Biochemist: The target is a DUF1330 domain-containing protein from Rhodobacterales: MAVTVLALTTLHPGGDAALQTYLDVVGPLMESAGARLVSRHAVARVLAGDGPARYVSLVSYPSEAAVREVFESPAYLALSSVKAAAFSHYEVSLLDRMV

The starting binder is a nanobody, numbered sequentially along its chain: QVQLQESGGGLVQAGGSLRLSCAASGSISGFVLIDWDRQAPGKQRELVATITKGGRTHYADSVKGRFTISRDNAKNTVYLQMNSLKPEDTAVYYCNAFRLPSPWSWMVYWGQGTQVTVSS

Co-folded model of the target and the binder:
């Protein structure tokens, strides 16, 4: 049963090298897990509230097990300092479809 | 490897105008998003204006109606026209741009910044 992951991200200014390190690790993990980018959006204007982040990404995975293969992997878990250098905001959530 | 260089900053009196340029060392036609940000001393960096590949523009409420972002793909340059400048517009202004060659490849280009100082 396919599942969707929401990523809410804002890039850290001057964090290009860390971002490339992150993507070099996470890109292959996501591809290997069968992830497919559904959409990626930049938040153009906050209409109400504080706003979630600059970028909103929706990624489809073939199963929850596939999500765990990425986000519980040793390679991903080793990225804590890289993520802090690459992103000023980073939240990733598993979503359930309601409609 | 594309590099971005801002220019056109300087000292201007309140009510004045400046035009910032962001010159790219390569083609900008493939950028999906180009932003102008600014950072004042002691403050967090904030988005000022954005232009998409399709030409749609967006502005922070604090500059809407006074600032205009535009792009010239033939000259590989993005502009920020700043009119009716206020002392609170004083900041370092940065351009940054994004290219997405594949779903898992995200290329970000940052400029070095140009200082804008608005005197009262």
């Amino acid at each position: 049963m396919a599942v969707t992951v929401l990523a809410l991200t804002t890039l850290h200014p001057g964090g290009d090298a860390a971002l490339q390190t992150y993507l070099d690790v996470v890109g292959p993990l996501m591809e290997s897990a069968g992830a497919r980018l559904v959409s990626r959006h930049a938040v153009a204007r906050v209409l109400a509230g504080d706003g979630p982040a600059r970028y909103v990404s929706l990624v489809s995975y073939p199963s929850e097990a596939a999500v765990r293969e990425v986000f519980e992997s040793p390679a991903y878990l080793a990225l804590s300092s890289v993520k802090a250098a690459a992103f000023s905001h980073y939240e990733v959530s598993l979503l359930d479809r309601m409609v | 490897q594309v590099q971005l260089q801002e220019s056109g900053g300087g000292l201007v009196q309140a009510g004045g105008s400046l035009r910032l340029s962001c010159a790219a060392s390569g083609s900008i036609s493939g950028f999906v998003l180009i932003d102008w940000d600014r950072q004042a001393p002691g403050k967090q960096r904030e988005l000022v204006a954005t232009i998409t590949k399709g030409g749609r523009t967006h502005y922070a409420d604090s500059v809407k109606g006074r600032f205009t972002i535009s792009r010239d793909n033939a000259k590989n340059t993005v502009y920020l026209q700043m009119n009716s400048l206020k002392p609170e517009d004083t900041a370092v202004y940065y351009c940054n741009a994004f290219r997405l060659p594949s779903p898992w490849s995200w290329m970000v280009y940052w400029g070095q910044g140009t200082q804008v100082t608005v005197s009262s």

How does it sit?

Structural biologist: All structures and binding outcomes here are computed, not measured. The binder's CDR3 lies across the target's helices and strands: Phe98 meets target Leu11 and Tyr55, Trp104 nestles among target Gly27, Met30, Ala35, Arg36, Leu37 and Val59, and Trp106 touches target Leu23, Arg40 and Tyr55. The binder's Asp35, in CDR1, forms a salt bridge with target Arg54.

Biochemist: Does Asp35→Tyr + Phe98→Ala + Trp106→Phe + Val108→Ser bind more tightly or more loosely?

Structural biologist: More loosely, by prediction, so the start remains the working design. Tyr35 trades the salt bridge for a hydrogen bond, although binder Asp37 now pairs with target Arg54. Ala98 and Ser108 give up hydrophobic contact with target Leu11, which Phe106 may only partly replace.

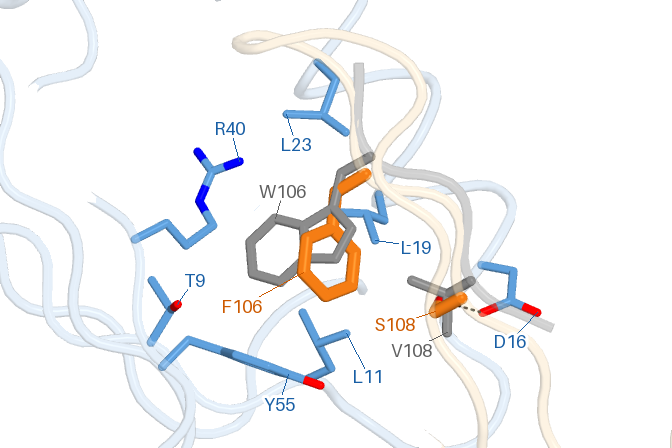
Trp106→Phe + Val108→Ser near target Leu11, Leu19 and Tyr55, with old side chains gray, new ones orange and target residues blue. Only one of the repeated predictions is pictured each time, with dashes for its possible hydrogen bonds; the text counts only contacts that most of the models share.

Biochemist: What would you expect from Leu33→Ile + Thr50→Ser + Phe98→Leu?

Structural biologist: Probably stronger binding, and this becomes the working design. The contacts don't explain the gain: Ile33 only grazes target Ala42, Arg54 and Tyr55, Ser50 in CDR2 loses a hydrogen bond to target Arg54, and Leu98 keeps target Tyr55 but releases Leu11.

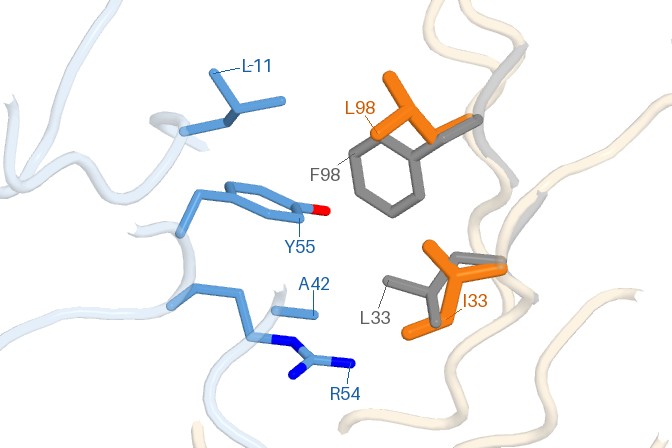
Leu33→Ile + Phe98→Leu beside target Leu11, Ala42, Arg54 and Tyr55.

Biochemist: Is binding enhanced by Ile33→Leu + Asp35→Arg + Trp106→Phe + Val108→Leu?

Structural biologist: No, it is predicted to fall sharply. Arg35 puts a positive charge beside target Arg54, so repulsion plausibly replaces attraction. Phe106 and Leu108 both touch target Leu11, but the binder's Leu47 and Leu98 lose their contacts with target Arg54 and Tyr55.

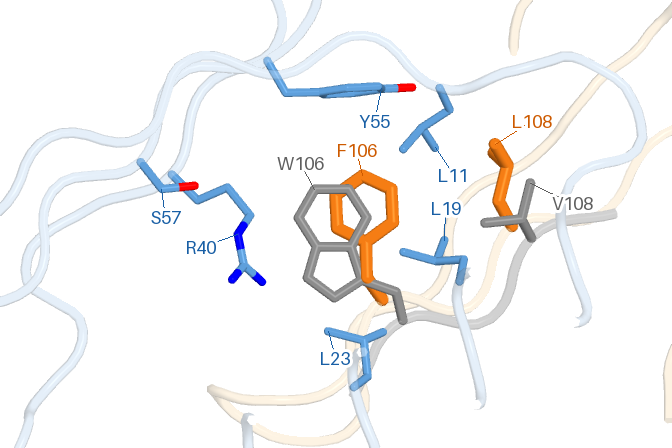
Trp106→Phe + Val108→Leu near target Leu11, Leu19, Arg40 and Tyr55.

Biochemist: Does Asp35→Glu + Leu98→Thr + Pro103→Ile improve recognition?

Structural biologist: No, predicted recognition is far worse, with no reliable placement of the binder. Glu35 keeps the charge but lengthens the side chain, Thr98 brings polarity where leucine met target Tyr55, and Ile103 replaces a rigid proline against target Leu37. Any could be responsible.

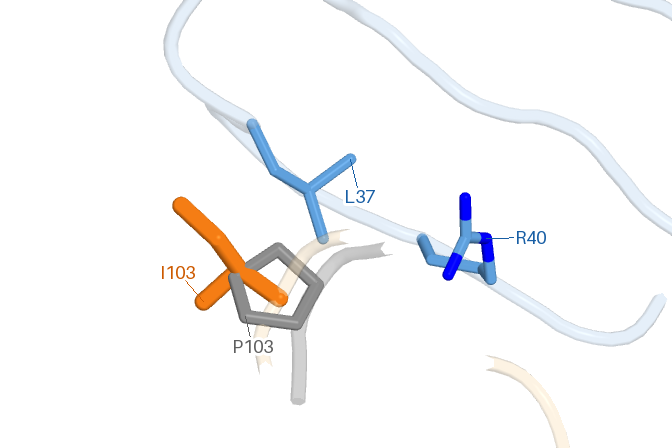
Pro103→Ile with target Leu37 and Arg40.

Biochemist: Is Ile33→Thr + His58→Tyr + Leu100→Ile + Pro103→His tighter or looser?

Structural biologist: Much looser in the prediction, and the binding arrangement is uncertain. Binder residues 33 and 100 made only light contact, while His58 rested against target Ala44 and Pro103 against target Leu37. The larger replacements at those two sites may fit poorly.

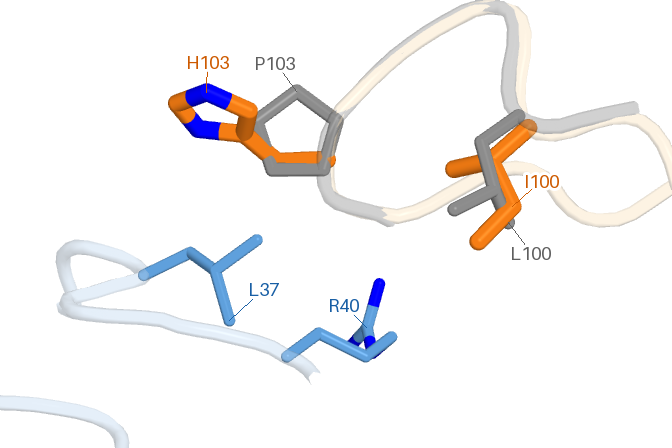
Pro103→His + Leu100→Ile with target Leu37 and Arg40.

Biochemist: What should Ile33→Thr + Ser50→Arg + Leu100→Val + Trp106→Val do to binding?

Structural biologist: Probably weaken it. Val106 keeps the backbone hydrogen bond to target Gln20 but loses tryptophan's contacts with target Leu23, Arg40 and Tyr55. Arg50 bonds to the backbone of target Val43, yet sits near the like-charged Arg54. Thr33 and Val100 remain peripheral, and no single cause stands out.

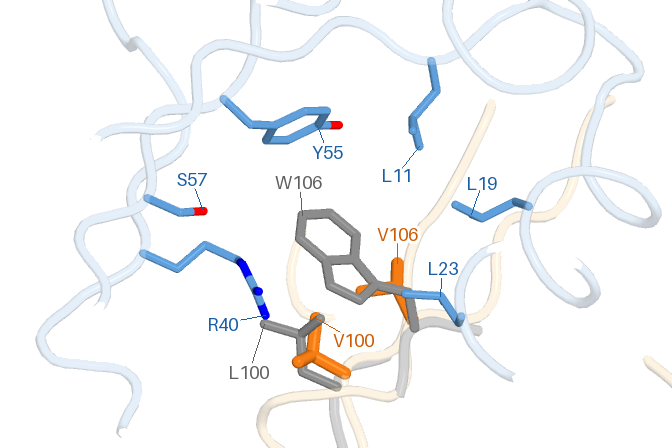
Trp106→Val + Leu100→Val near target Leu23, Arg40 and Tyr55.

Biochemist: Does Ile33→Arg + Trp104→Gln + Trp106→Leu enhance binding?

Structural biologist: No, modelled binding is greatly diminished, and no convincing complex emerges. Polar glutamine seems a poor substitute for Trp104's broad ring in the largely nonpolar pocket around target Met30 and Leu37. Binder position 33, near target Arg54, also turns positive, so the blame may be shared.

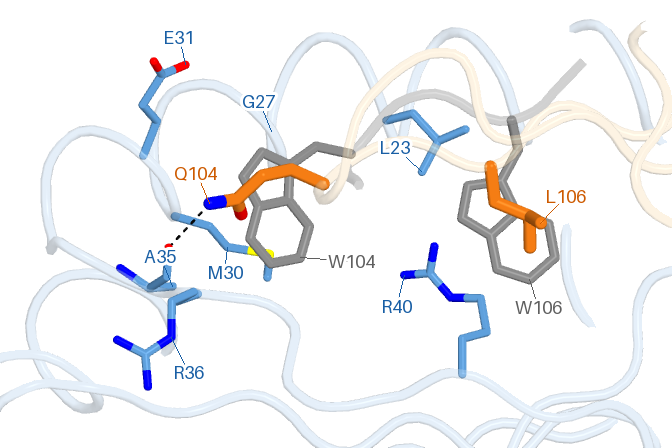
Trp104→Gln + Trp106→Leu near target Leu23, Gly27, Met30 and Arg40.

Biochemist: Does Ile33→Leu + Lys53→Ser + Trp106→Ile confer better recognition?

Structural biologist: No, predicted recognition is about the same, and the working design stays. Leu33 brushes the same residues as isoleucine, and binder position 53 has no lasting contact either way. Ile106 still reaches target Leu23 and Arg40 and keeps the backbone bond to Gln20, suggesting that an aromatic ring is optional there.

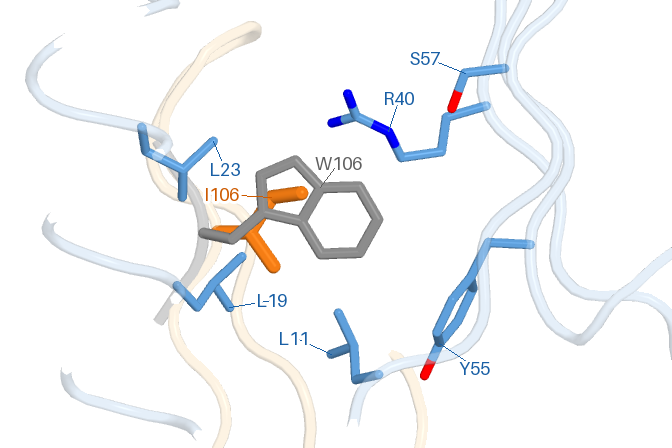
Trp106→Ile near target Leu23, Arg40 and Tyr55.

Biochemist: Does Ser50→Lys + His58→Tyr + Leu100→Phe + Trp104→Met tighten or loosen binding?

Structural biologist: It is predicted to loosen it greatly, leaving the binder's position unresolved. Methionine is hydrophobic, but may be too slender for the pocket Trp104 filled. The other three changes add bulk near target Arg54, Ala44 and Arg40, which clouds that reading.

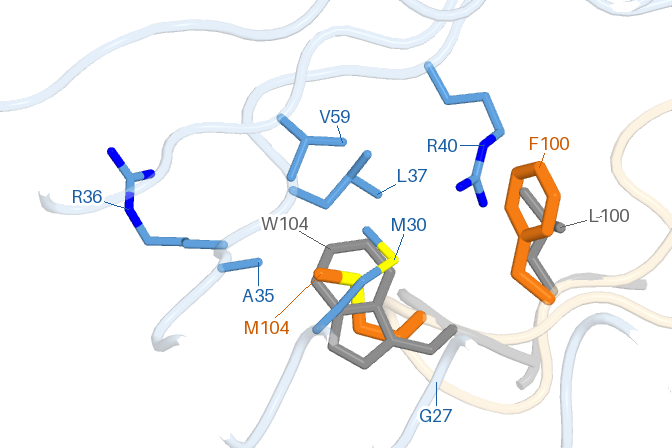
Trp104→Met + Leu100→Phe near target Met30, Leu37, Arg40 and Val59.

Biochemist: What do you expect of Ser50→Thr + Leu98→Phe + Pro103→Leu?

Structural biologist: Probably much weaker binding. Thr50 and Phe98 restore the starting residues and their contacts. Leu103 keeps proline's contact with target Leu37 and backbone bond to Arg40, but binder Trp104 loses touch with target Val59. Leucine may unsettle its neighbour, though the contacts hardly account for so large a drop.

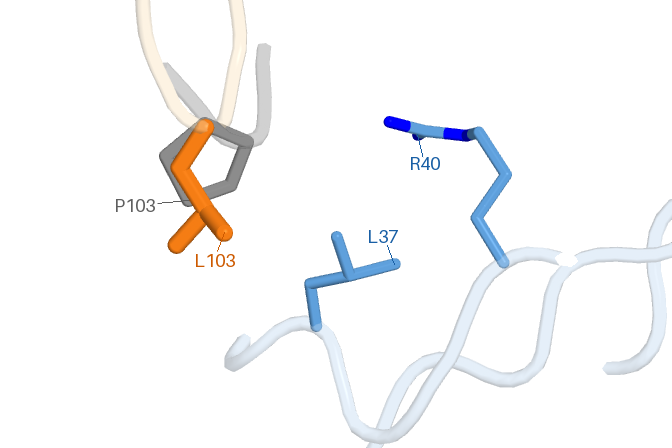
Pro103→Leu with target Leu37 and Arg40.

Biochemist: Is binding enhanced by Ile33→Leu + His58→Ser + Leu98→Val + Trp104→His?

Structural biologist: No, the prediction has it severely diminished. His104 only skims the pocket that tryptophan filled. Val98 recedes from target Tyr55, though Leu33 now leans on it, and Ser58 still meets target Ala44. Every replacement of Trp104 has accompanied a large loss, which points to its size and shape, although none came alone.

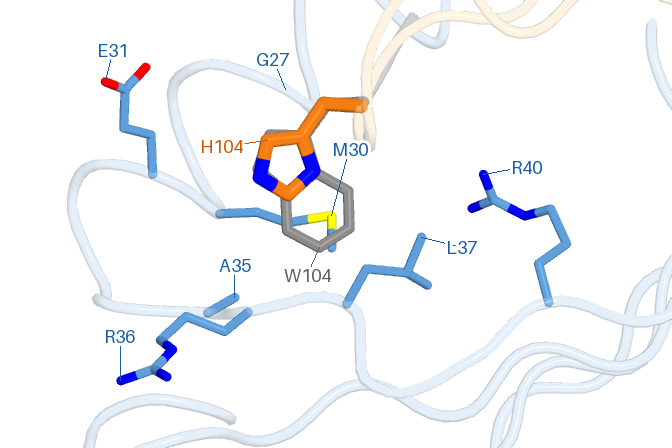
Trp104→His near target Gly27, Met30, Ala35 and Leu37.

Biochemist: Does recognition improve with Ser50→Arg + Trp106→Leu + Val108→Ile?

Structural biologist: No, computed recognition is essentially unaffected, so nothing is carried forward. Leu106 retains just the backbone bond to target Gln20, and Ile108 keeps contact with target Leu11. Arg50 bonds to the backbone of target Ala42 and Val43, while binder Asp37 pairs with target Arg54, perhaps offsetting the lost packing and the nearby like charge.

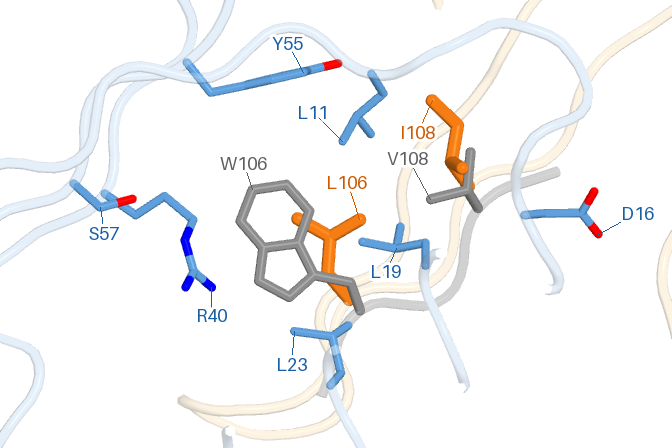
Trp106→Leu + Val108→Ile near target Leu11, Leu23, Arg40 and Tyr55.

Biochemist: Is Ile33→Val + Asp35→Glu + Leu98→Phe + Pro103→Thr a tighter or looser binder?

Structural biologist: Far looser, as modelled, with no trustworthy docked arrangement. The changes touch the sites facing target Arg54, Tyr55 and Leu37 all at once. Both designs with Glu35 have ended this way, hinting that the salt bridge needs aspartate's shorter reach, but both also changed binder positions 98 and 103.

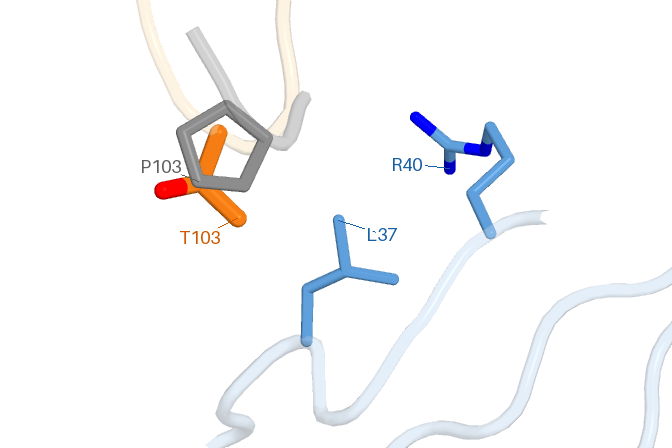
Pro103→Thr with target Leu37 and Arg40.

Biochemist: What would Asp35→Ile + Ser50→Leu + Leu98→Pro + Leu100→Trp do to binding strength?

Structural biologist: Probably weaken it drastically, and the binder finds no well-defined position. Ile35 and Leu50 offer target Arg54 nonpolar groups where it had an acid and a hydroxyl. Pro98 may also distort the base of CDR3, and Trp100 adds bulk near target Arg40.

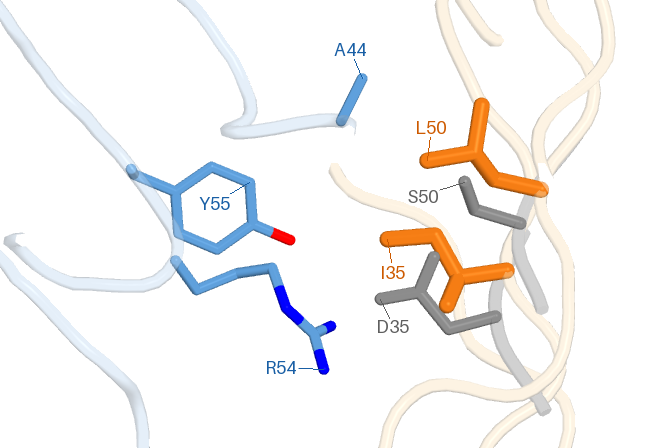
Asp35→Ile + Ser50→Leu near target Ala44, Arg54 and Tyr55.

Biochemist: Does Leu100→Ile + Pro103→Thr + Ser105→Gly + Trp106→Leu enhance binding?

Structural biologist: Yes, predicted binding is enhanced, and this becomes the working design. Thr103 keeps contact with target Leu37, while the backbone bond to target Arg40 passes from position 103 to Gly105. Leu106 now lies against target Leu11 and Leu19, and binder Trp110 also reaches that Leu11. Ile100 stays peripheral. Glycine's flexibility may let the loop resettle, but the gain belongs to the set, since the other three changes also appeared in much poorer designs.

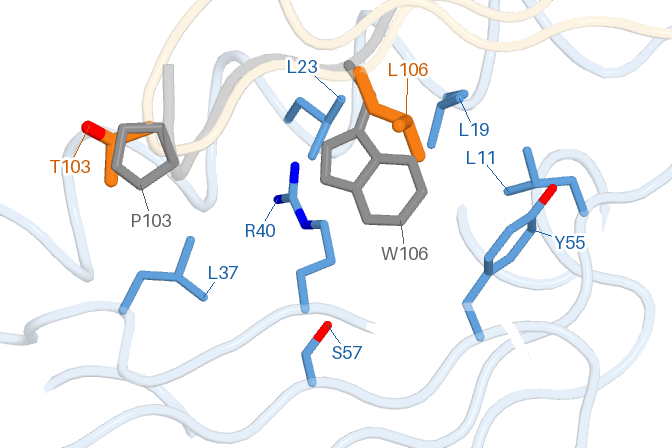
Trp106→Leu + Pro103→Thr near target Leu11, Leu19, Leu37 and Arg40.

Biochemist: Does Thr52→Tyr + Met107→Ser + Val108→Thr improve recognition?

Structural biologist: No, predicted recognition worsens, so the working design stands. Tyr52 gains contact with target Ala42, Ser107 grazes target Gln20 as methionine did, and Thr108 adds a hydrogen bond to target Asp16. Binder Leu106 loses target Leu11, however. With so much gained, the contacts leave the decline largely unexplained.

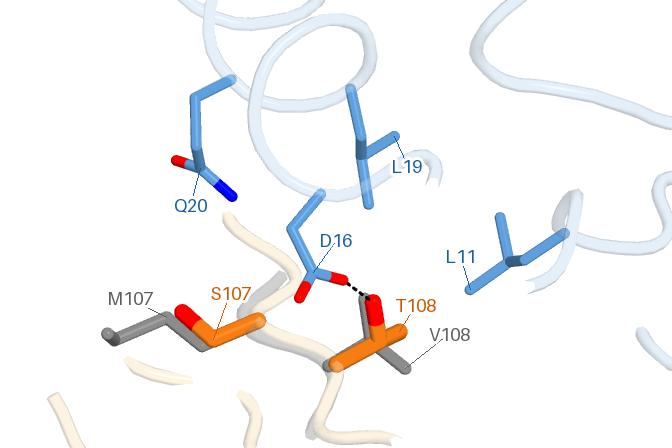
Val108→Thr + Met107→Ser near target Leu11, Asp16, Leu19 and Gln20.

Biochemist: Which design is best overall?

Structural biologist: The one carrying Leu33→Ile + Thr50→Ser + Phe98→Leu + Leu100→Ile + Pro103→Thr + Ser105→Gly + Trp106→Leu. It is predicted to bind far better than the start, with a confidently modelled interface: QVQLQESGGGLVQAGGSLRLSCAASGSISGFVIIDWDRQAPGKQRELVASITKGGRTHYADSVKGRFTISRDNAKNTVYLQMNSLKPEDTAVYYCNALRIPSTWGLMVYWGQGTQVTVSS

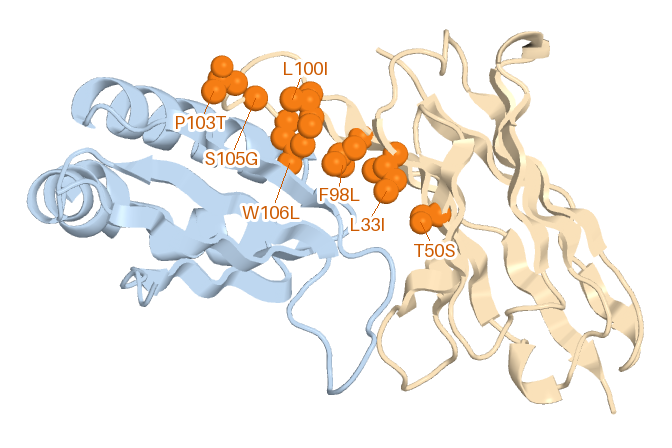
The whole final complex, target pale blue and binder pale orange, with side chains that differ from the start as orange spheres.

Biochemist: So what does this target want from a binder?

Structural biologist: The predictions favor tryptophan at binder position 104, filling the pocket around target Met30, Leu37 and Val59, and aspartate at 35, paired with target Arg54. They favor leucine at 98 against target Tyr55, and hydrophobic side chains at 106, 108 and 110 around target Leu11. Thr103 and Gly105 do well alongside Leu106, with the loop's backbone bonding to target Arg40 and Gln20.

They disfavor shrinking Trp104, replacing Asp35 even with glutamate, putting larger residues at 103, or making 108 polar. Extra hydrogen bonds alone promise no gain, and because every step combined changes, these preferences remain inferences.